The target is the CesD/SycD/LcrH family type III secretion system chaperone from Salmonella enterica.

Target sequence: MINDDNAGLSGVDVDELIKAIHGGATLKTLNGISDEVMDELHNMAYAFYQNEKLDEAIALYRFLYIYDFYNAEYAMGIGAILQLKKQYDKAIDFYALAYALSRHDYRPMFYAGECNLMLGKLIQAKECFKIVKEESDEKSLTDKAEIYLNVINERCGDFKSDEEMKNVHGNE

Starting nanobody, numbered sequentially along its chain: QVQLVESGGGLVQAGGSLRLSCAASGSISSMSVMGWYRQAPGKQRELVAAITSHGVTAYADSVKGRFTLSRDNAKNTVYLQMNSLKPEDTAVYYCNVQFSSSYWGQGTQVTVSS

Predicted starting complex, target first:
């Protein structure tokens, strides 16, 4: 990969890039990738995600993630795609990592809450939403978390069994 | 409360290996991220490696290919295998468990002589 020419990568066939990544492109092969090239690859991954080309999107996000673990957006992207693919357990792992890496971003905690809810893990979902409600500065996110908490509590109450909470979730 | 017990640090010559371990006592969330940070004299604490309960890992660029982090959920223990050690790896290594709160070990010294 040429590491200093974004114009070269803006003209690259994205399908061929994805094929190369699936074919075993390594960190060694990609060493020296500029921040500008990383941003272009991220834009491509997001475009695939927006167009519901999830296999292509996740391949690029996994590549970006392996190259730069410090950028929590890449782990977030993987989590989001796995959530859309209904692989909620796996999505939660990537959201947990994104949260640990970002420290100030509560979006991964909120999305982990949604994934736990879909799995019928209501105690874990409530824990996630409580953390968002109590610690996030983003009102839109805390408002959404409070809505989830109110719905869970209204349907199940604090003293209802885990079985009842699971049944409410599972009937959706 | 979570308590972390670290072991395995010490003095080693460049090119050598060390294995750090960290056992968490108490209840930790299945969503917790465990790992290691390090702090060299006069520098800020930096991430070395992190691992989720299902084995998703993250590594600092400076240690990729040389360090391997693994996790035993039954024992709430993480292991950091450090190979091909360099003098630049000299630091105090801190175990970390993070979910809603962050818990830190006491630190273990790793010294790599040239």
């Amino acid at each position: 990969m040429i590491n200093d020419d974004n114009a070269g990568l803006s003209g690259v066939d994205v399908d061929e890039l994805i094929k190369a990544i699936h074919g075993g492109a390594t960190l060694k092969t990609l060493n020296g990738i500029s921040d500008e090239v990383m941003d272009e690859l991220h834009n491509m991954a997001y475009a695939f995600y927006q167009n519901e080309k999830l296999d292509e999107a996740i391949a690029l996000y996994r590549f970006l993630y392996i190259y730069d673990f410090y950028n929590a957006e890449y782990a977030m992207g993987i989590g989001a795609i796995l959530q859309l693919k209904k692989q909620y357990d796996k999505a939660i792992d990537f959201y947990a990592l994104a949260y640990a890496l970002s420290r100030h971003d509560y979006r991964p905690m909120f999305y982990a809450g949604e994934c736990n809810l879909m799995l019928g893990k209501l105690i874990q979902a409530k824990e996630c939403f409580k953390i968002v409600k109590e610690e996030s500065d983003e009102k839109s996110l805390t408002d959404k978390a409070e809505i989830y908490l109110n719905v869970i509590n209204e349907r199940c109450g604090d003293f209802k069994s885990d079985e009842e909470m699971k049944n409410v979730h599972g009937n959706e | 409360q979570v308590q972390l017990v670290e072991s395995g640090g010490g003095l080693v010559q460049a090119g050598g290996s060390l294995r750090l371990s960290c056992a968490a006592s108490g209840s930790i969330s299945s969503m917790s991220v465990m790992g290691w940070y390090r702090q060299a004299p006069g520098k800020q604490r930096e991430l070395v490696a992190a691992i989720t309960s299902h084995g998703v890992t993250a590594y600092a660029d400076s240690v990729k290919g040389r360090f391997t982090l693994s996790r035993d959920n039954a024992k709430n223990t993480v292991y950091l295998q450090m190979n091909s050690l360099k003098p630049e790896d000299t630091a105090v290594y801190y175990c970390n468990v993070q979910f809603s709160s962050s818990y830190w070990g006491q630190g273990t010294q790793v010294t790599v002589s040239s």

All structures and binding effects described here were computed, not measured.

## Mutant 1

A58K/Q98S/S100R was predicted to be a large step back from the starting design, which remained the current lead. Binder A58 in CDR2 had rested against target F69 and L97, while Q98 and S100 in CDR3 met target A100 and I131, respectively. The mutant could not be placed reliably, so no single change could be blamed.

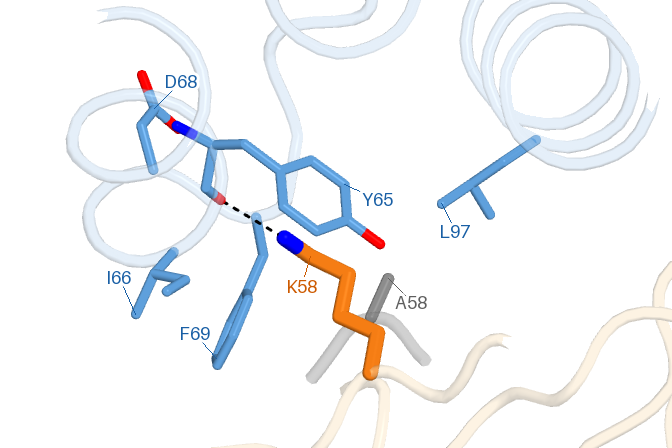
A58K near target Y65, F69 and L97, with the old side chain gray, the new one orange and target residues blue. Each close-up shows one of several predicted models, with close polar atoms joined by dashes; the description keeps to bonds found in a majority of the models.

## Mutant 2

With V33T/A50E/F99I, modelled binding worsened greatly, and no dependable pose emerged. Binder V33 had covered target A96, L97 and A100, A50 had grazed target L97, and F99 had lain against target M109, E127 and I131. Added polarity near the leucine or loss of the aromatic ring may have hurt.

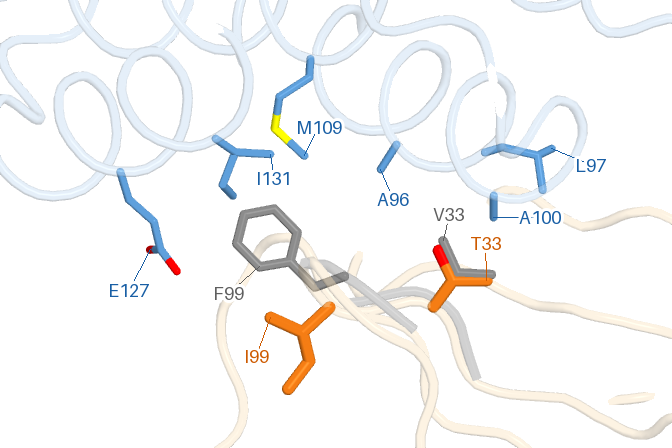
F99I and V33T laid onto the earlier pose, near target A96, L97, M109 and I131.

## Mutant 3

In the predictions, T52F/F99N/S100I appeared to compromise binding severely. Binder T52 had hydrogen-bonded to target D93, which a phenylalanine side chain cannot do, and asparagine offered little to replace F99's nonpolar surface. Without a trustworthy pose, both explanations remained inferences.

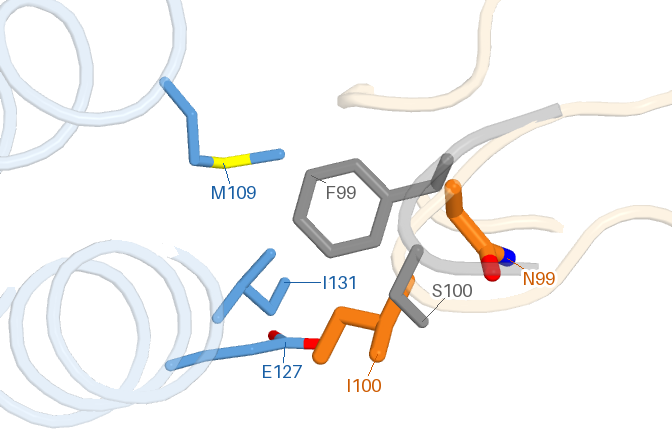
S100I and F99N laid onto the earlier pose, near target M109, E127 and I131.

## Mutant 4

T52I/G55L/V56T was compared with the current lead, and its computed binding was far worse. All three original binder residues lay near target D93, with V56 also touching target F94. Removing the hydroxyl of binder T52 was one plausible cost, but the mutant's placement was too uncertain to tell.

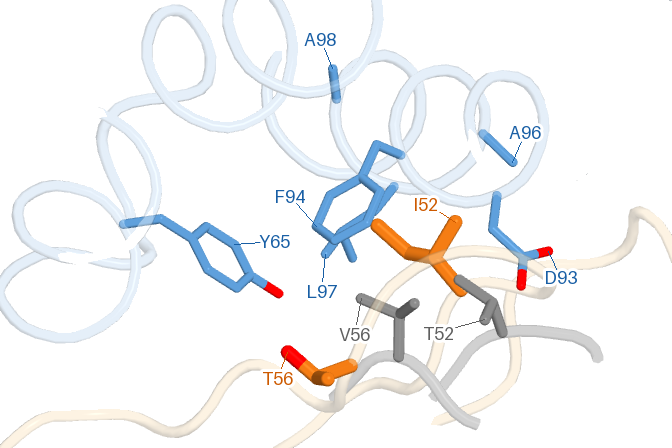
T52I and V56T laid onto the earlier pose, near target D93, F94 and L97.

## Mutant 5

When the binder took on S32A/A58L, its predicted engagement was impaired. Binder position 32 had no lasting contact before or after. L58 kept target F69 but lost target L97, and binder T57 lost its backbone hydrogen bond to target Y65. The branched leucine may have fitted this spot poorly.

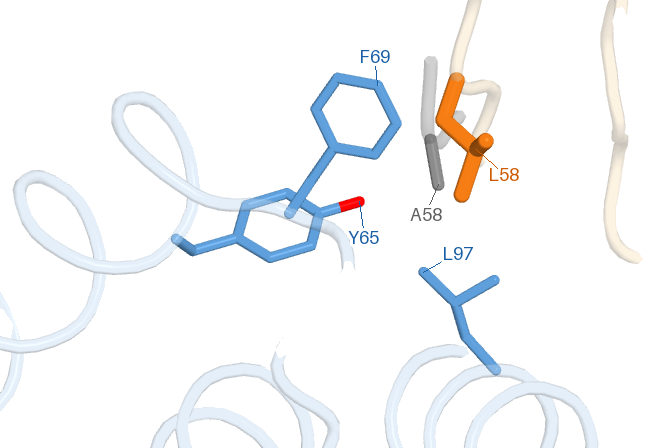
A58L beside target Y65, F69 and L97.

## Mutant 6

The expected consequence of A58E/Y59W/S100Y was much weaker binding. Binder A58 and Y59 had both leaned on target F69, and S100 on target I131. The changes brought a negative charge and two larger aromatics to these nonpolar contacts, but there was no reliable pose to show which mattered.

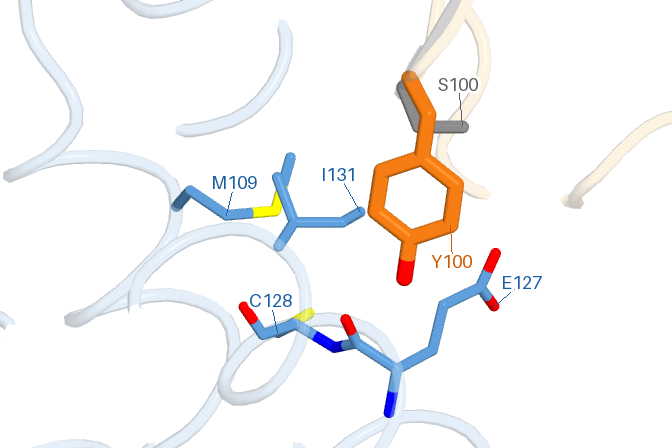
S100Y laid onto the earlier pose, near target M109, E127 and I131.

## Mutant 7

Q98S/S101R/S102Q was a predicted improvement and became the current lead. Binder Q98 had touched target A100, whereas S98 hydrogen-bonded to R103 in a target loop. Binder Q102 also settled against that arginine, while R101 found no stable partner. Neutral polar groups suit an arginine, so engaging it probably helped.

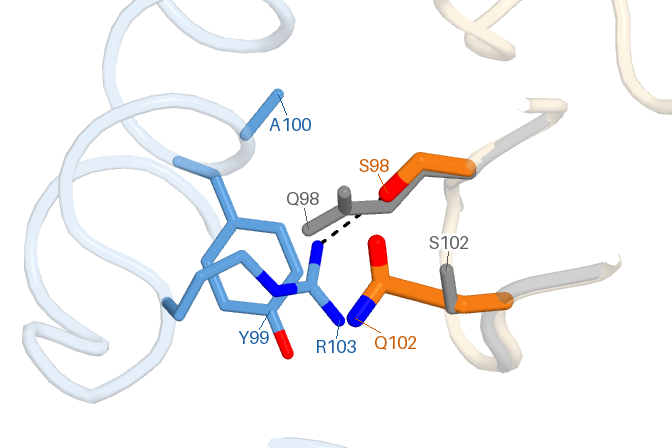
Q98S and S102Q with target Y99, A100 and R103.

## Mutant 8

With V33I/S53R, modelled binding fell sharply. Binder V33 had spanned target A96, L97 and A100, but I33 retained only A96. Binder R53, like the serine before it, merely brushed target D93. Even one extra carbon at position 33 may have been too much against this helix, though its effect was not isolated.

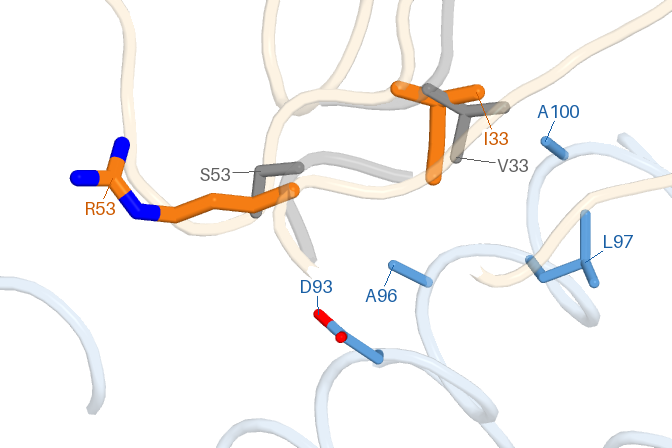
V33I and S53R with target D93, A96, L97 and A100.

## Mutant 9

By computation, H54F/F99V appeared to weaken binding greatly. Binder F54 lay against target D89 and D93 and kept its backbone hydrogen bond to D93, but the histidine's side-chain bond was gone. Binder V99 gave up target M109, E127 and I131 and only skimmed target Y99. Either the polar or the nonpolar loss could have been costly.

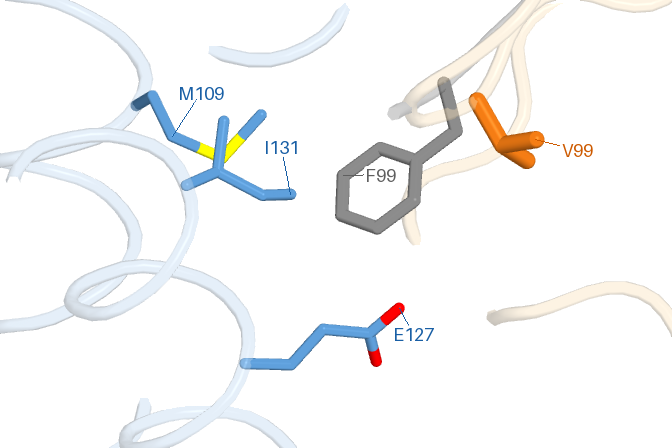
F99V beside target M109, E127 and I131.

## Mutant 10

Set against the current lead, S30N/A58K/F99G was judged worse in predicted binding. In a shifted pose, binder N30 hydrogen-bonded to target N116 and Q124, where serine had no steady contact. Binder K58 kept target F69 and traded L97 for Y65, bonding to its backbone. Binder G99 made a backbone hydrogen bond to target R103, but losing the phenylalanine's packing may have outweighed these gains.

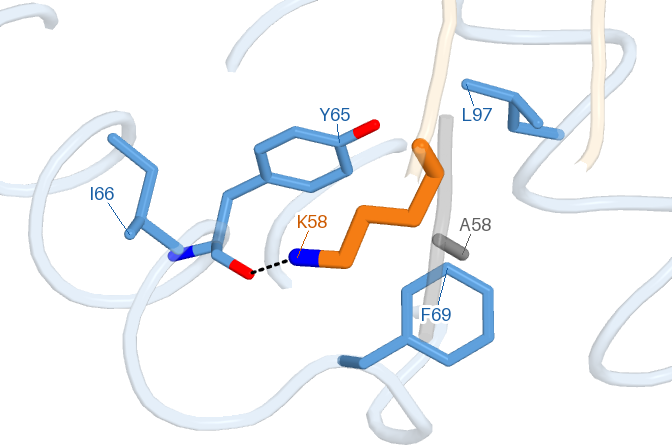
A58K with target Y65, I66, F69 and L97.

## Mutant 11

Once the binder carried S30N/M31I/S100R, its engagement was expected to suffer. N30 bonded to target N116, and R100 formed salt bridges with target E134 and E135. However, I31 lost target I92 and Q124 and moved onto target M109, which binder F99 left. Binder S98 also lost its bond to target R103. Isoleucine, branched near the backbone, probably could not follow this surface as flexible methionine had.

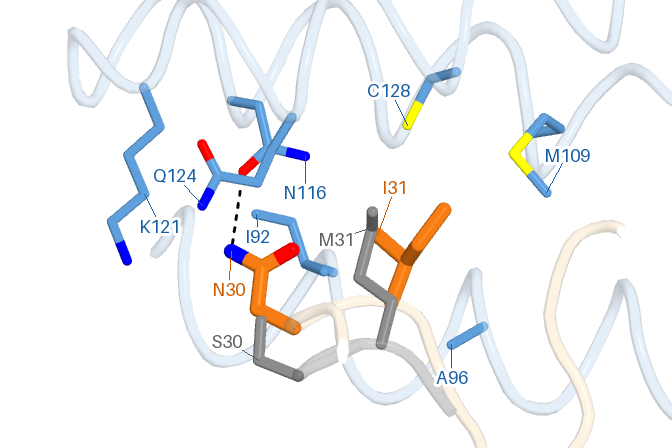
M31I and S30N with target I92, M109, N116, Q124 and C128.

## Mutant 12

The computed consequence of S30N/A58K/S100R was stronger binding, making this mutant the current lead. Binder N30 hydrogen-bonded to target N116 and Q124. R100 kept the serine's contact with target I131, paired its positive charge with target E134 and E135, and bonded through its backbone to target R103. K58 retained only target F69. As the pose shifted, binder M31 moved from target Q124 and C128 onto Y95, A96 and M109.

Each change had already appeared in a losing mutant. Keeping binder M31 and F99 may have let the new polar contacts pay off.

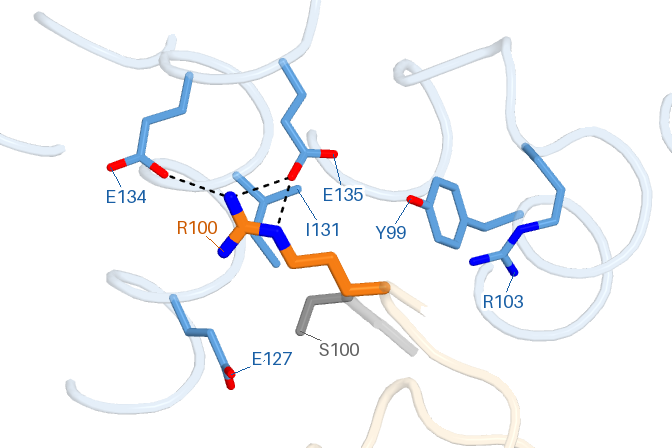
S100R with target R103, I131, E134 and E135.

## Mutant 13

S29V/V56P was a large predicted regression. Binder V29 made firmer contact with target E127 than serine had, but P56 kept only target D93, losing F94 and L97. Nearby, binder H54 lost hydrogen bonds to target D89 and K90. Proline restricts the backbone and may have distorted CDR2.

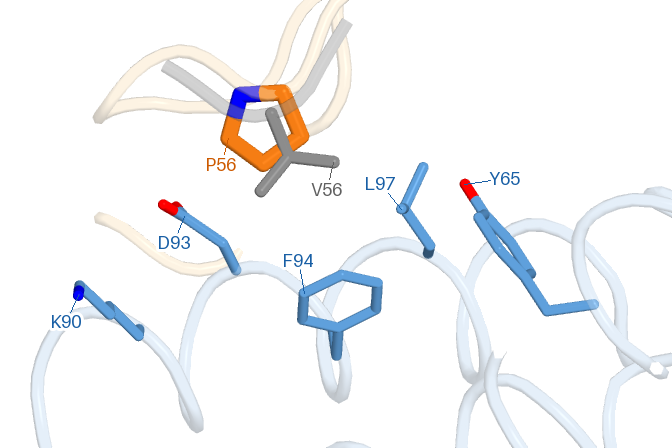
V56P near target K90, D93, F94 and L97.

## Mutant 14

With T52I/K58R, computed binding became far weaker. Binder I52 still touched target D93 but lost the hydrogen bond to it, along with the contact to target L97. Binder R58 switched from target F69 to Y70, forming a hydrogen bond there. Putting a hydrocarbon where the aspartate had met a hydroxyl was a likely penalty.

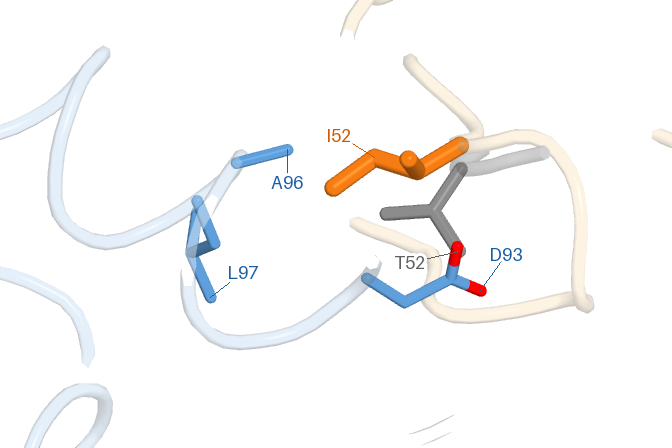
T52I beside target D93, A96 and L97.

## Mutant 15

In the modelling, S29G/V33F/R101N appeared to damage binding badly, leaving no credible pose. Binder S29 and R101 had only fringe contacts, whereas V33 sat against target A96 and L97. As with V33I, crowding against the helix was a reasonable but unproven explanation.

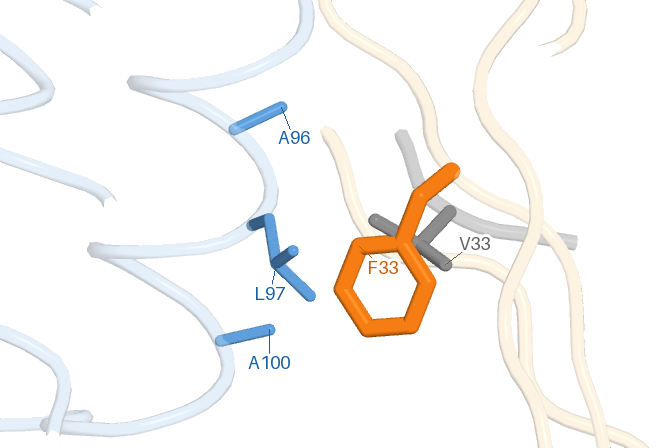
V33F near target A96, L97 and A100.

## Mutant 16

T52S/K58N/R100G was weighed against the current lead, and its predicted binding was much poorer. Binder S52 preserved the hydrogen bond to target D93 but lost target L97, while N58 touched target Y65 as well as F69. G100 made a backbone bond to target Y99 but surrendered target R103, I131, E134 and E135. The missing salt bridges probably contributed.

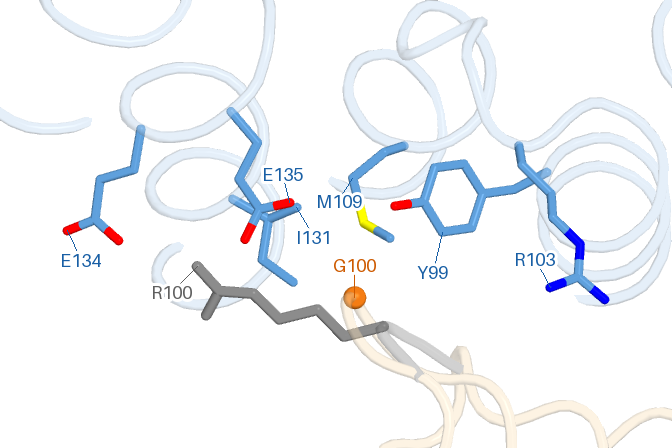
R100G with target Y99, R103, I131, E134 and E135.

## Mutant 17

When the binder took on S53Y/V56T, its predicted engagement was enhanced, and both changes were kept. T56 gave up target L97 but stayed against target D93 and F94 and added a hydrogen bond to D93. Binder Y53, like serine, scarcely reached that aspartate. Threonine offers a hydroxyl on a valine-like shape, which may explain the gain, although Y53 could have contributed. This suggested that mutant 4 had suffered from its other changes or its different background.

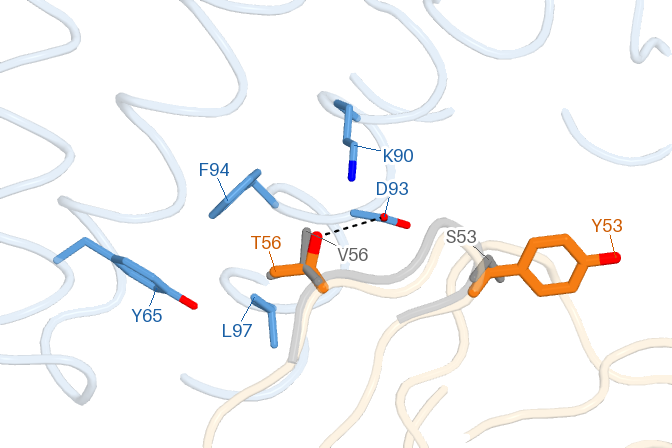
V56T and S53Y with target K90, D93, F94 and L97.

## The best design and what the target wants

Mutant 17 was the best design overall, carrying S30N/S53Y/V56T/A58K/Q98S/S100R/S101R/S102Q. It was predicted to bind far better than the start, with a confidently modelled interface.

Final sequence: QVQLVESGGGLVQAGGSLRLSCAASGSISNMSVMGWYRQAPGKQRELVAAITYHGTTKYADSVKGRFTLSRDNAKNTVYLQMNSLKPEDTAVYYCNVSFRRQYWGQGTQVTVSS

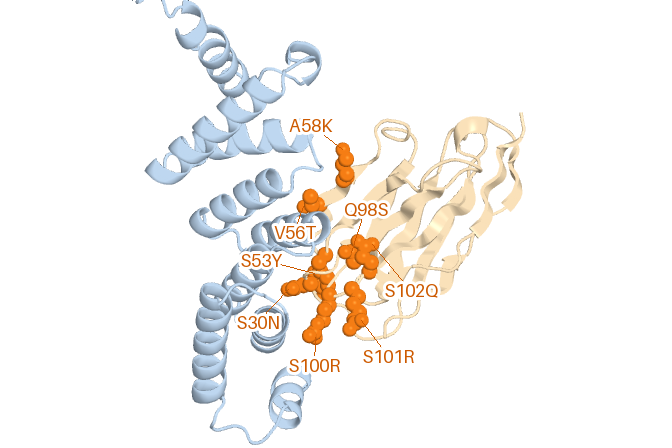
The final complex, with the target pale blue, the binder pale orange and side chains that differ from the start as orange spheres.

The predictions favored nonpolar packing bordered by well-matched polar groups. The packing came from flexible binder M31 against target I92, Y95, A96, M109 and A112, compact V33 against target A96 and L97, and aromatic F99 against target M109, E127 and I131.

Around these, they favored hydrogen-bond donors for target D93, supplied by binder T52, H54 and T56. An amide at binder position 30 suited target N116 and Q124, and a long, positive side chain at position 100 suited target E134 and E135. Lysine at binder position 58 was accepted beside target F69, without evidence that it helped alone.

Disfavored mutants included those that enlarged binder V33, replaced M31 with isoleucine, removed the ring of F99, stripped the donors from T52 or H54, put proline at 56, or cut R100 back to glycine. Because every mutant combined changes, these preferences remained inferences about individual positions.